The target was an ADP-ribose pyrophosphatase from Bacillota, one of the enzymes that hydrolyse ADP-ribose; the sequence used may represent a single domain of it.

Target sequence: MDREQLSLCFLKKGNTFLLINRNFPPFMGQWNAVGGHKLSSETIEECAIREIYEETNISVQKVELIATFTWNYDDGLGFIFISDLDEKIQTSEFPKQTKEGILDFKSIEWIEHPKNTGIIDDIKLFLIDIYQKKIKNVHYHLTYDRNRLIKAEIKDGLCIK

The site combined several kinds of surface. Strand residues Leu6, Leu8, Phe69, Trp71 and Tyr144 formed a largely hydrophobic area, bordered by a loop with Pro25, Pro26 and Phe27. Arg22, Ala33, Val34, Gly35, Gly36 and His37 made up a second stretch. Acidic groups stood at Glu4, Asp74 and Asp75, with Tyr73 beside the latter pair, while Arg146 and Asn147 lay on a further loop.

The binder was a nanobody, which reached this surface mainly through its first and second CDR loops, with a smaller share from the third.

Starting nanobody sequence: QVQLAESGGGLVQPGGSLRLSCSASGGIYGFSRMGWYRQAPGKQRELVASIRLFMFVGTNYADSVKGRFTISRDNVEKRVYLEMNNLKPEDTAVYYCNAKRGSTHYWGQGTQVTVSS

Backbone model:
């Protein structure tokens, strides 16, 4: 079978990121990135743009690939995108309740706080790396025990195959 | 040791419904994907439905069952279900639960589904 591909999409406005707290597992009740699985008829970039619209009702014209990741549960490949949101998007209109969960903008200060247990471990790791350490063009291998991230290994270079 | 247990098979009339259940020892955490395969006498085992369990939910169905079968997971993360509606004689088979962890597949013992007048 073809290798499954998925997108994680970080929607940035200033020092805040649009995150979603989904009403269903996995990671139900924790803050996560927008994203989903690639369809056979689209590119991974088209997948990212489609998932952003489906989950947030926001249309973006482009996304920037920052990193890739793999994990110990499957041979799938994840793609981490960032998109700067249009200035017309008002953070004061959030939080919003949607069919899939709650959307809200979360500040980098809230995300990186050492006592924050409300954000998924890998989302916290990625955003700290991208925002604070300015990391890009890397590949993560993630090791999970159940839903808890126990190790992340980083190397230079994207993995696109 | 991973052990999968199927239940819910049986004899049903055409047009009827059954719900299969698969429980995993230790729960369904740690699997990237679970699903159902079936094998009729003299035929190859074929995928019926699968559900992705890691990161984002996603389902996949064989063309022959789309619109009639639904795969789901329970809220307590112990079971995966196959709801089978509008059953047809050609759905008669042994149904096997499958779970994937890394490159390793785990299989249940199978449960018989028979659709007959």
């Amino acid at each position: 079978m073809d290798r499954e591909q998925l997108s994680l999409c970080f929607l940035k406005k200033g020092n805040t990121f649009l995150l979603i707290n989904r009403n269903f597992p996995p990671f139900m009740g924790q803050w996560n990135a927008v994203g989903g699985h690639k369809l056979s008829s689209e590119t991974i970039e088209e997948c990212a743009i489609r998932e952003i619209y489906e989950e947030t009702n926001i249309s973006v014209q482009k996304v920037e690939l920052i990193a890739t990741f793999t994990w110990n549960y499957d041979d799938g490949l994840g793609f981490i995108f960032i998109s700067d949101l249009d200035e017309k998007i008002q953070t004061s209109e959030f939080p919003k309740q949607t069919k899939e969960g709650i959307l809200d903008f979360k500040s980098i200060e809230w995300i990186e706080h050492p006592k924050n247990t409300g954000i998924i471990d890998d989302i916290k790791l990625f955003l700290i790396d991208i925002y604070q350490k300015k990391i890009k063009n890397v590949h993560y291998h993630l090791t999970y025990d159940r839903n808890r991230l126990i190790k992340a290994e980083i190397k230079d270079g994207l993995c696109i195959k | 040791q991973v052990q999968l247990a199927e239940s819910g098979g049986g004899l049903v009339q055409p047009g009827g419904s059954l719900r299969l259940s698969c429980s995993a020892s230790g729960g369904i955490y740690g699997f990237s994907r679970m699903g159902w395969y079936r094998q009729a006498p003299g035929k190859q085992r074929e995928l019926v439905a699968s559900i992705r369990l890691f990161m984002f939910v996603g389902t996949n169905y064989a063309d022959s069952v789309k619109g009639r079968f639904t795969i789901s997971r329970d809220n307590v993360e112990k079971r995966v279900y196959l709801e089978m509606n509008n059953l047809k004689p050609e759905d008669t088979a042994v149904y096997y639960c499958n779970a994937k962890r890394g490159s390793t597949h785990y299989w249940g013992q199978g449960t018989q589904v028979t659709v007959s007048s």

Structures and outcomes alike were computed; no affinity was measured in support of them, so every ranking below is a prediction. Each variant was compared with the template, meaning the best-ranked design up to that point.

## Variant 1: Y29K + G30L + M55I

This triple substitution, two changes in CDR1 and one in CDR2, was expected to hurt binding, and the template was kept. In the template, the binder's Tyr29 lay against target Arg146 and Asn147, Gly30 made only marginal contact with Tyr73 and Arg146, and Met55 filled in against Leu6, Leu8 and Phe69. The variant's placement was too uncertain for its new contacts to be read. Lysine near Arg146 may have introduced charge repulsion, but the three effects cannot be separated.

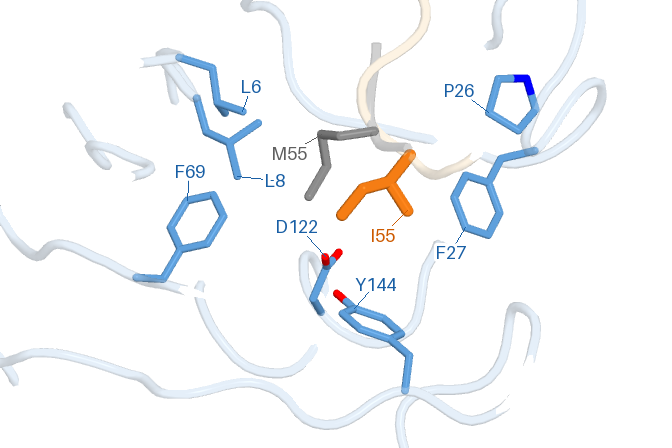
Close-up of M55I, with the old side chain in gray, the new one in orange and target residues including Leu6, Leu8 and Phe69 in blue. Dashes in these pictures mark polar contacts in a single prediction; the description keeps to bonds found in a majority of the models.

## Variant 2: M55G

Removing the side chain of Met55 in CDR2 also gave a weaker modelled interaction, so the template stayed unchanged. Methionine had covered target Leu6, Leu8 and Phe69, and glycine has no side chain with which to replace that hydrophobic contact. This loss probably accounts for the result, although the model gave no dependable placement for the variant.

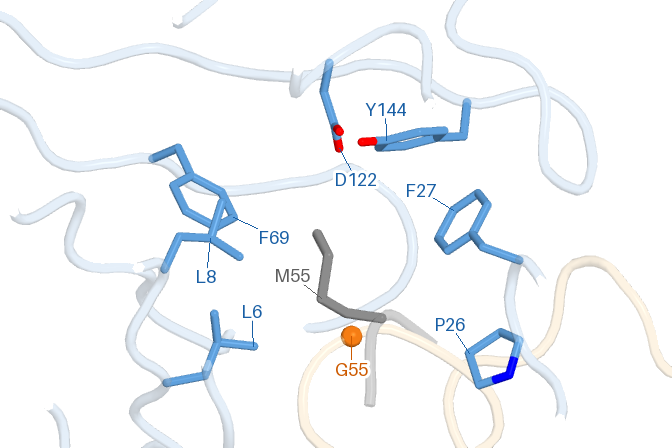
Close-up of M55G, laid onto the earlier design's pose, with target residues Leu6, Leu8 and Phe69 among those drawn.

## Variant 3: F54L

F54L, in CDR2, was predicted to weaken binding and was not carried forward. The binder's Phe54 had rested against target Trp71, Tyr73 and Tyr144, a strongly aromatic group. Leucine is still hydrophobic but lacks a ring, which suggests that aromatic character mattered here. The variant's own contacts could not be assigned with confidence.

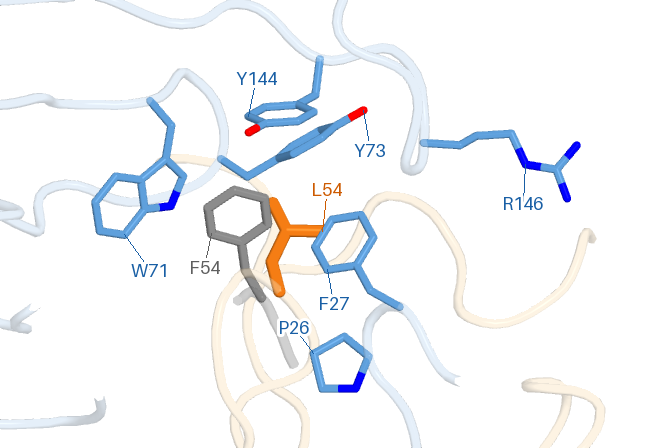
Close-up of F54L, with target residues Trp71, Tyr73 and Tyr144 among those drawn.

## Variant 4: S32G

For S32G, in CDR1, the predicted ranking barely moved, and the template was retained. Ser32 had touched target Tyr73 and Asp74 and hydrogen-bonded to Asp74. Gly32 kept only a backbone-to-backbone hydrogen bond with Tyr73, and the salt bridge between the binder's Lys100 and Asp74 disappeared. Against these losses, the binder's Phe54 gained Phe27, and Met55 gained Trp71 and Tyr144. The added hydrophobic contact may have offset the lost polar contact.

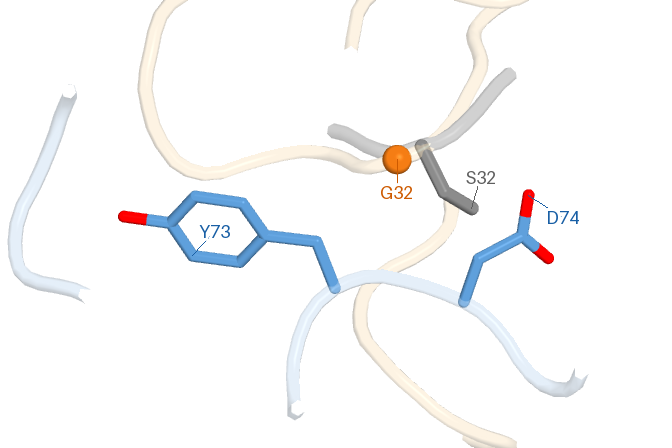
Close-up of S32G beside target residues Tyr73 and Asp74.

## Variant 5: S32Q + F54E + G102A

Changing all three CDRs at once was expected to hurt, and the template again remained in place. Before the change, Ser32 engaged target Tyr73 and Asp74, Phe54 covered Trp71, Tyr73 and Tyr144, and Gly102 shared a backbone-to-backbone hydrogen bond with Tyr73. No reliable arrangement emerged for the new residues. A charged glutamate is a poor chemical match for the aromatic group that Phe54 had faced, though the combination does not show how much each substitution contributed.

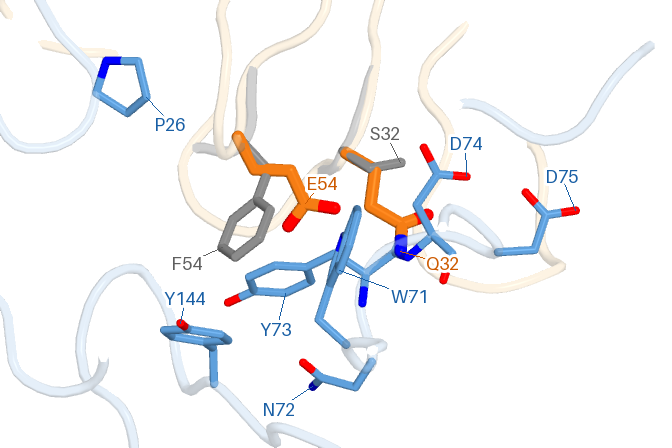
Close-up of F54E and S32Q, laid onto the earlier design's pose, with target residues Trp71, Tyr73, Asp74 and Tyr144 among those drawn.

## Variant 6: Y29R

With Y29R, in CDR1, the modelled interaction got stronger, and Arg29 entered the template. The local contacts do not explain this: arginine kept target Arg146, a residue of like charge, and lost Asn147. Elsewhere, the binder's Phe54 gained Phe27 and Met55 gained Trp71 and Tyr144, while Ser32 lost its hydrogen bond to Asp74 and Phe56 lost Leu8. The benefit may therefore have come from small shifts across the hydrophobic area.

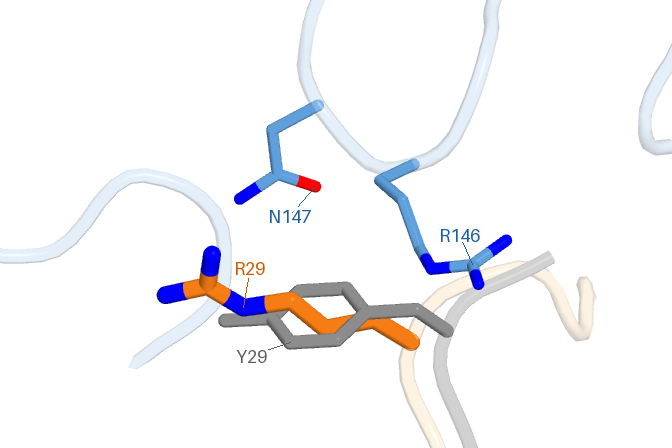
Close-up of Y29R beside target residues Arg146 and Asn147.

## Variant 7: S32A + G58K + G102M

This combination was predicted to improve binding, and all three substitutions were carried forward. In CDR1, Ser32 had hydrogen-bonded to the backbone of target Tyr73 and touched Tyr73 and Asp74; Ala32 touched only Asp74. In CDR2, Gly58 had made no steady contact, whereas Lys58 formed a salt bridge with Glu4 and lay against His37. In CDR3, Met102 kept the backbone-to-backbone hydrogen bond with Tyr73 and added side-chain contact with Asn72 and Tyr73. The binder's Arg52 also gained a salt bridge with Asp74. The new charge pairing at Glu4 is a plausible contributor, but the gain belongs to the set.

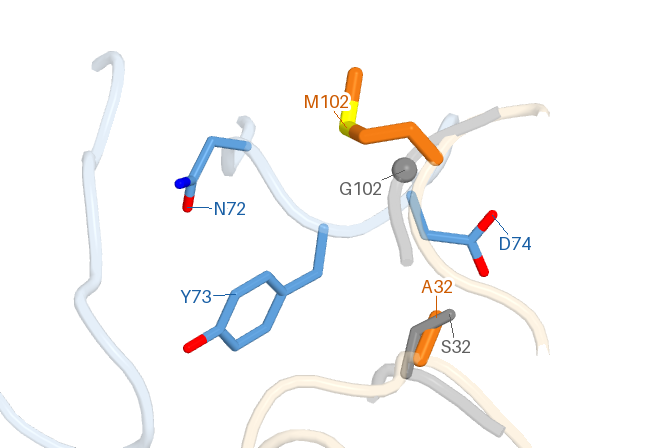
Close-up of G102M and S32A beside target residues Asn72, Tyr73 and Asp74.

## Variant 8: F56Y

F56Y, in CDR2, was expected to hurt binding badly, and the template kept its phenylalanine. Phe56 had contacted target Leu6, Arg22, Val34, Gly35 and Gly36, with its backbone hydrogen-bonded to His37. Tyr56 preserved all of this and added a side-chain hydrogen bond to the backbone of Ala33. The contact list thus offers no explanation for so large a drop; one possibility is that the extra polar hydroxyl was poorly accommodated.

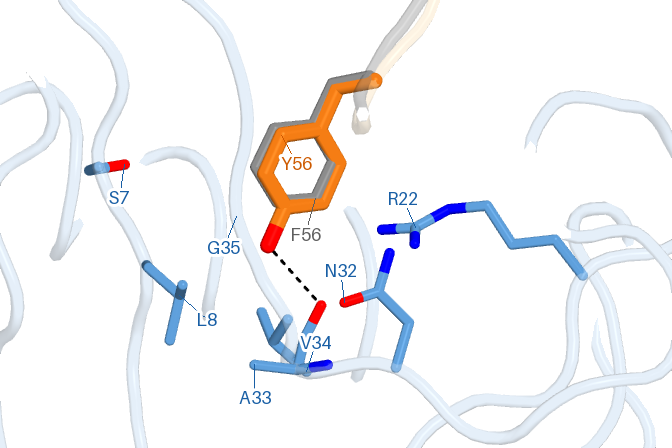
Close-up of F56Y, with target residues Arg22, Ala33, Val34 and Gly35 among those drawn.

## Variant 9: G30L + F56T + M102D

The modelled interaction became much weaker with these three substitutions, and none was kept. Gly30 had only grazed target Tyr73, while Phe56 had made the broad contacts described above and Met102 had covered Asn72 and Tyr73. None of the replacements could be placed reliably. Asp102 put a negative charge near target Asp74 and Asp75, which may have been unfavourable, but its share cannot be isolated.

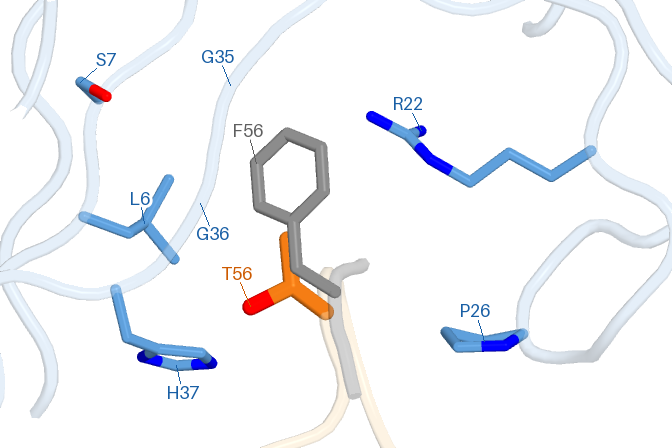
Close-up of F56T, with target residues Leu6, Arg22, Gly35, Gly36 and His37 among those drawn.

## Variant 10: F56T

Alone, F56T was still predicted to be far worse than the template, which did not change. Threonine barely reached target His37, and the contacts of Phe56 with Leu6, Arg22, Val34, Gly35 and Gly36 were gone, as was its backbone hydrogen bond. Phe54 gained Phe27, and Met55 gained Trp71 and Tyr144, evidently without compensating. Threonine was probably too small to cover the surface that phenylalanine had occupied.

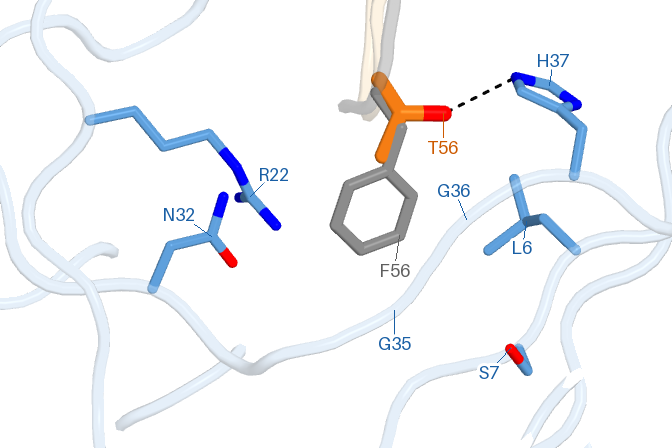
Close-up of F56T, with target residues Leu6, Arg22, Gly35, Gly36 and His37 among those drawn.

## Variant 11: F54I

A large predicted loss followed F54I, and Phe54 stayed in the template. It had been in contact with target Trp71, Tyr73 and Tyr144. Isoleucine is hydrophobic but not aromatic, so the likely reason is the same as for leucine at this position: a greasy side chain without a ring did not suffice. The variant's contacts were not resolved with any certainty.

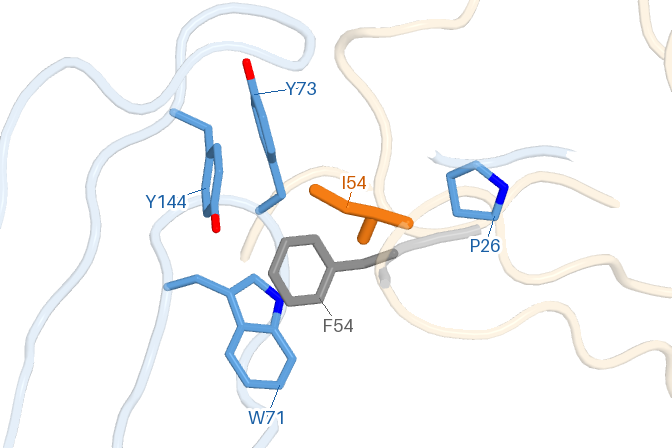
Close-up of F54I, with target residues Trp71, Tyr73 and Tyr144 among those drawn.

## Variant 12: A32K + F54L + F56N

Together these substitutions were expected to hurt severely, and the template was left as it was. Ala32 had touched target Asp74, Phe54 the aromatic group, and Phe56 the stretch from Arg22 to His37 together with Leu6. No trustworthy pose showed where the new residues went. Losing two aromatic side chains at once probably outweighed any attraction between Lys32 and Asp74, though the individual effects remain mixed.

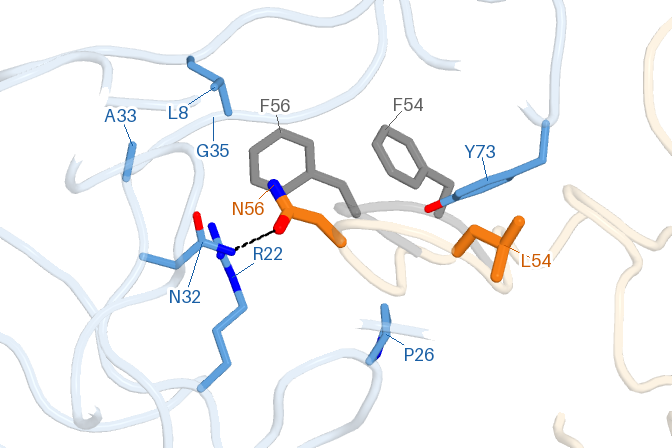
Close-up of F56N and F54L, with target residues Leu8, Arg22, Gly35 and Tyr73 among those drawn.

## Variant 13: G30W

G30W, in CDR1, left the predicted ranking about level, and it was not adopted. Despite its size, Trp30 only brushed target Tyr73 and Arg146, little more than Gly30 had done. The backbone of the binder's Arg29 gained a hydrogen bond to Tyr73, while Phe56 lost Val34. The side chain probably remained largely outside the interface.

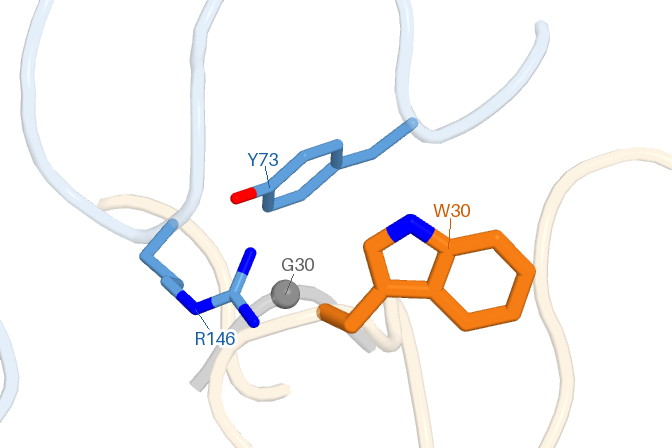
Close-up of G30W beside target residues Tyr73 and Arg146.

## Variant 14: K58G

Returning CDR2 position 58 to glycine was predicted to weaken binding, so Lys58 was retained. The salt bridge with target Glu4 was lost, and contact with His37 became marginal. Phe54 gained Phe27 and Met55 gained Leu6, but the ranking still fell. This single substitution supports a favourable role for the positive charge facing Glu4.

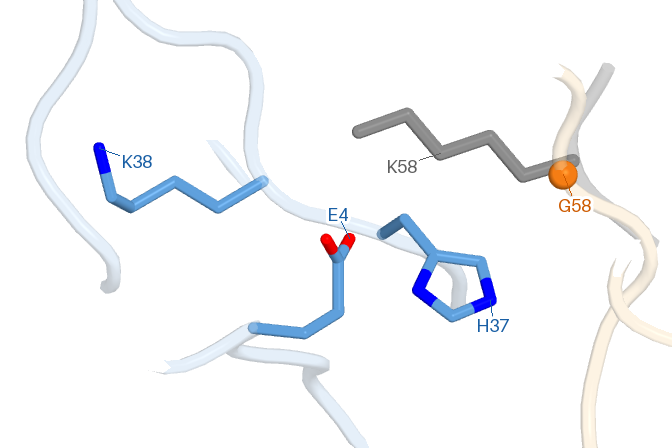
Close-up of K58G beside target residues Glu4, His37 and Lys38.

## Variant 15: R29Y

R29Y, which restored the original CDR1 residue, was expected to help, and Tyr29 returned to the template. Arg29 had touched target Arg146 and Asn147; Tyr29 touched both and added Pro26. Phe54 also gained Leu6 and Phe69, while the binder's Asn75 lost Met28 and Met102 lost Asn72. An aromatic ring may suit the proline. The opposite substitution had helped earlier, however, so the preference seems to depend on the residues introduced in between.

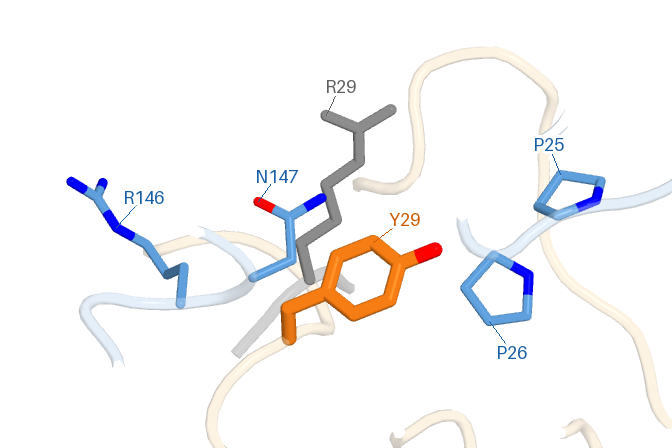
Close-up of R29Y beside target residues Pro25, Pro26, Arg146 and Asn147.

## Variant 16: Y29T

At the same position, Y29T made the modelled interaction weaker, and tyrosine was kept. Thr29 held on to target Arg146 but lost Pro26 and Asn147. Phe54 lost Leu6 and Phe69, and Met55 exchanged Leu8 for Leu6, while Met102 regained Asn72. The smaller side chain probably could not span the surface that tyrosine had covered.

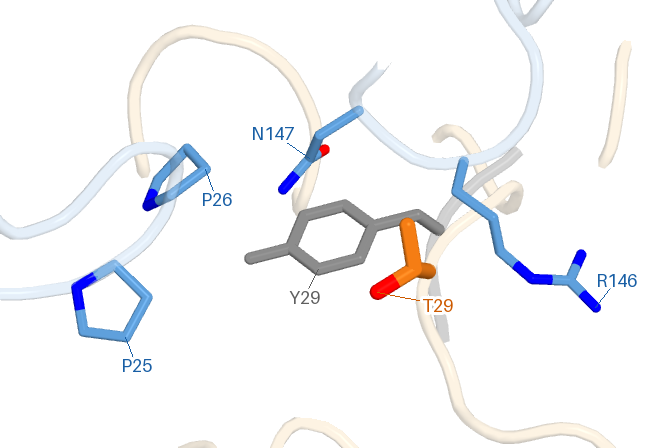
Close-up of Y29T beside target residues Pro25, Pro26, Arg146 and Asn147.

## Variant 17: Y29R + F31Y + F56Y

This last combination was predicted to bind less well than the template, which therefore stood. Arg29 touched only target Asn147, and position 31 merely grazed Tyr73 both before and after. Tyr56 again showed more contacts than Phe56, adding Leu6, Ala33 and side-chain hydrogen bonds to the backbones of Ala33 and Val34. Those additions do not explain the decline, but Y29R and F56Y each reverse a preference seen in single substitutions.

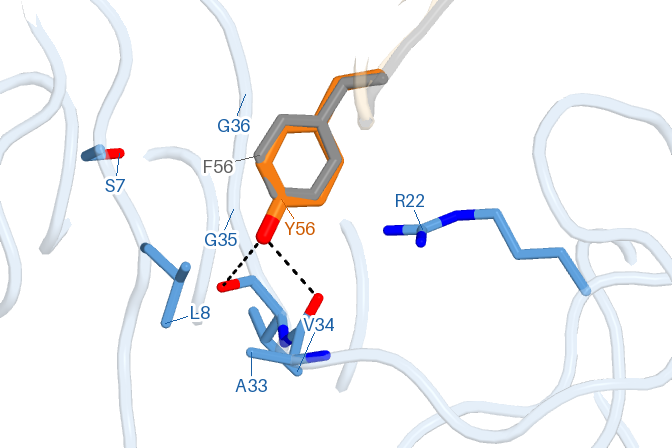
Close-up of F56Y, with target residues Arg22, Ala33, Val34, Gly35 and Gly36 among those drawn.

## The final design

The best-ranked design was the one produced by Variant 15. It differed from the starting nanobody by S32A, G58K and G102M, and was predicted to be far better, with moderate confidence in its modelled interface.

Final nanobody sequence: QVQLAESGGGLVQPGGSLRLSCSASGGIYGFARMGWYRQAPGKQRELVASIRLFMFVKTNYADSVKGRFTISRDNVEKRVYLEMNNLKPEDTAVYYCNAKRMSTHYWGQGTQVTVSS

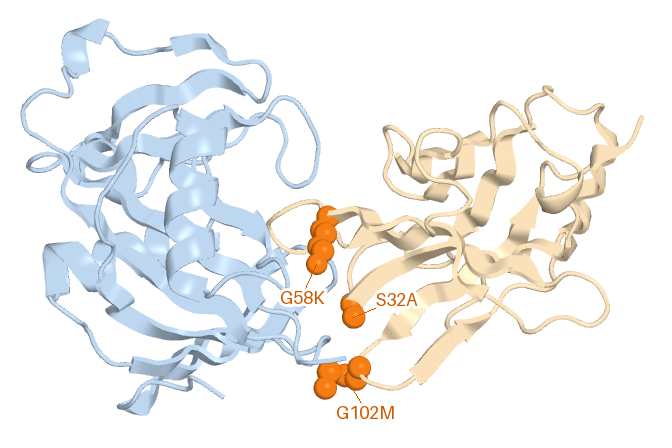
The whole final complex, with the target in pale blue, the binder in pale orange and the side chains that differ from the start as orange spheres.

## What this site asks of a binder

The predictions favour a CDR2 centred on two phenylalanines. Phe54 faces target Trp71, Tyr73 and Tyr144, and leucine and isoleucine both ranked lower there, so an aromatic residue appears to be needed. Phe56 is the more exacting position: threonine and even tyrosine were predicted to be much worse, and extra hydrogen bonds did not rescue tyrosine. Between them, Met55 supplies hydrophobic cover for Leu8 and Phe69, and glycine is best avoided.

At the edge of CDR2, a positive charge at position 58 is favoured opposite Glu4, as its removal showed. Arg52 forms salt bridges with Glu4 and Asp74 in the final model, but it was never varied, so its importance is only inferred.

In CDR1, position 29 favours tyrosine in the final context, where arginine ranked lower and threonine was too small; arginine helped only in the earlier one. Position 30 gained nothing from a large tryptophan. Position 32 tolerated glycine, and alanine was part of a successful set, so a hydrogen bond from serine does not seem essential.

In CDR3, Met102 lies against Tyr73 and arrived with that same set, so its own benefit is unproven. Aspartate there looks unwise beside the acidic loop, although it was tried only in combination. Overall, the predictions favour preserving the aromatic and hydrophobic core first, then placing positive charge where the target is acidic.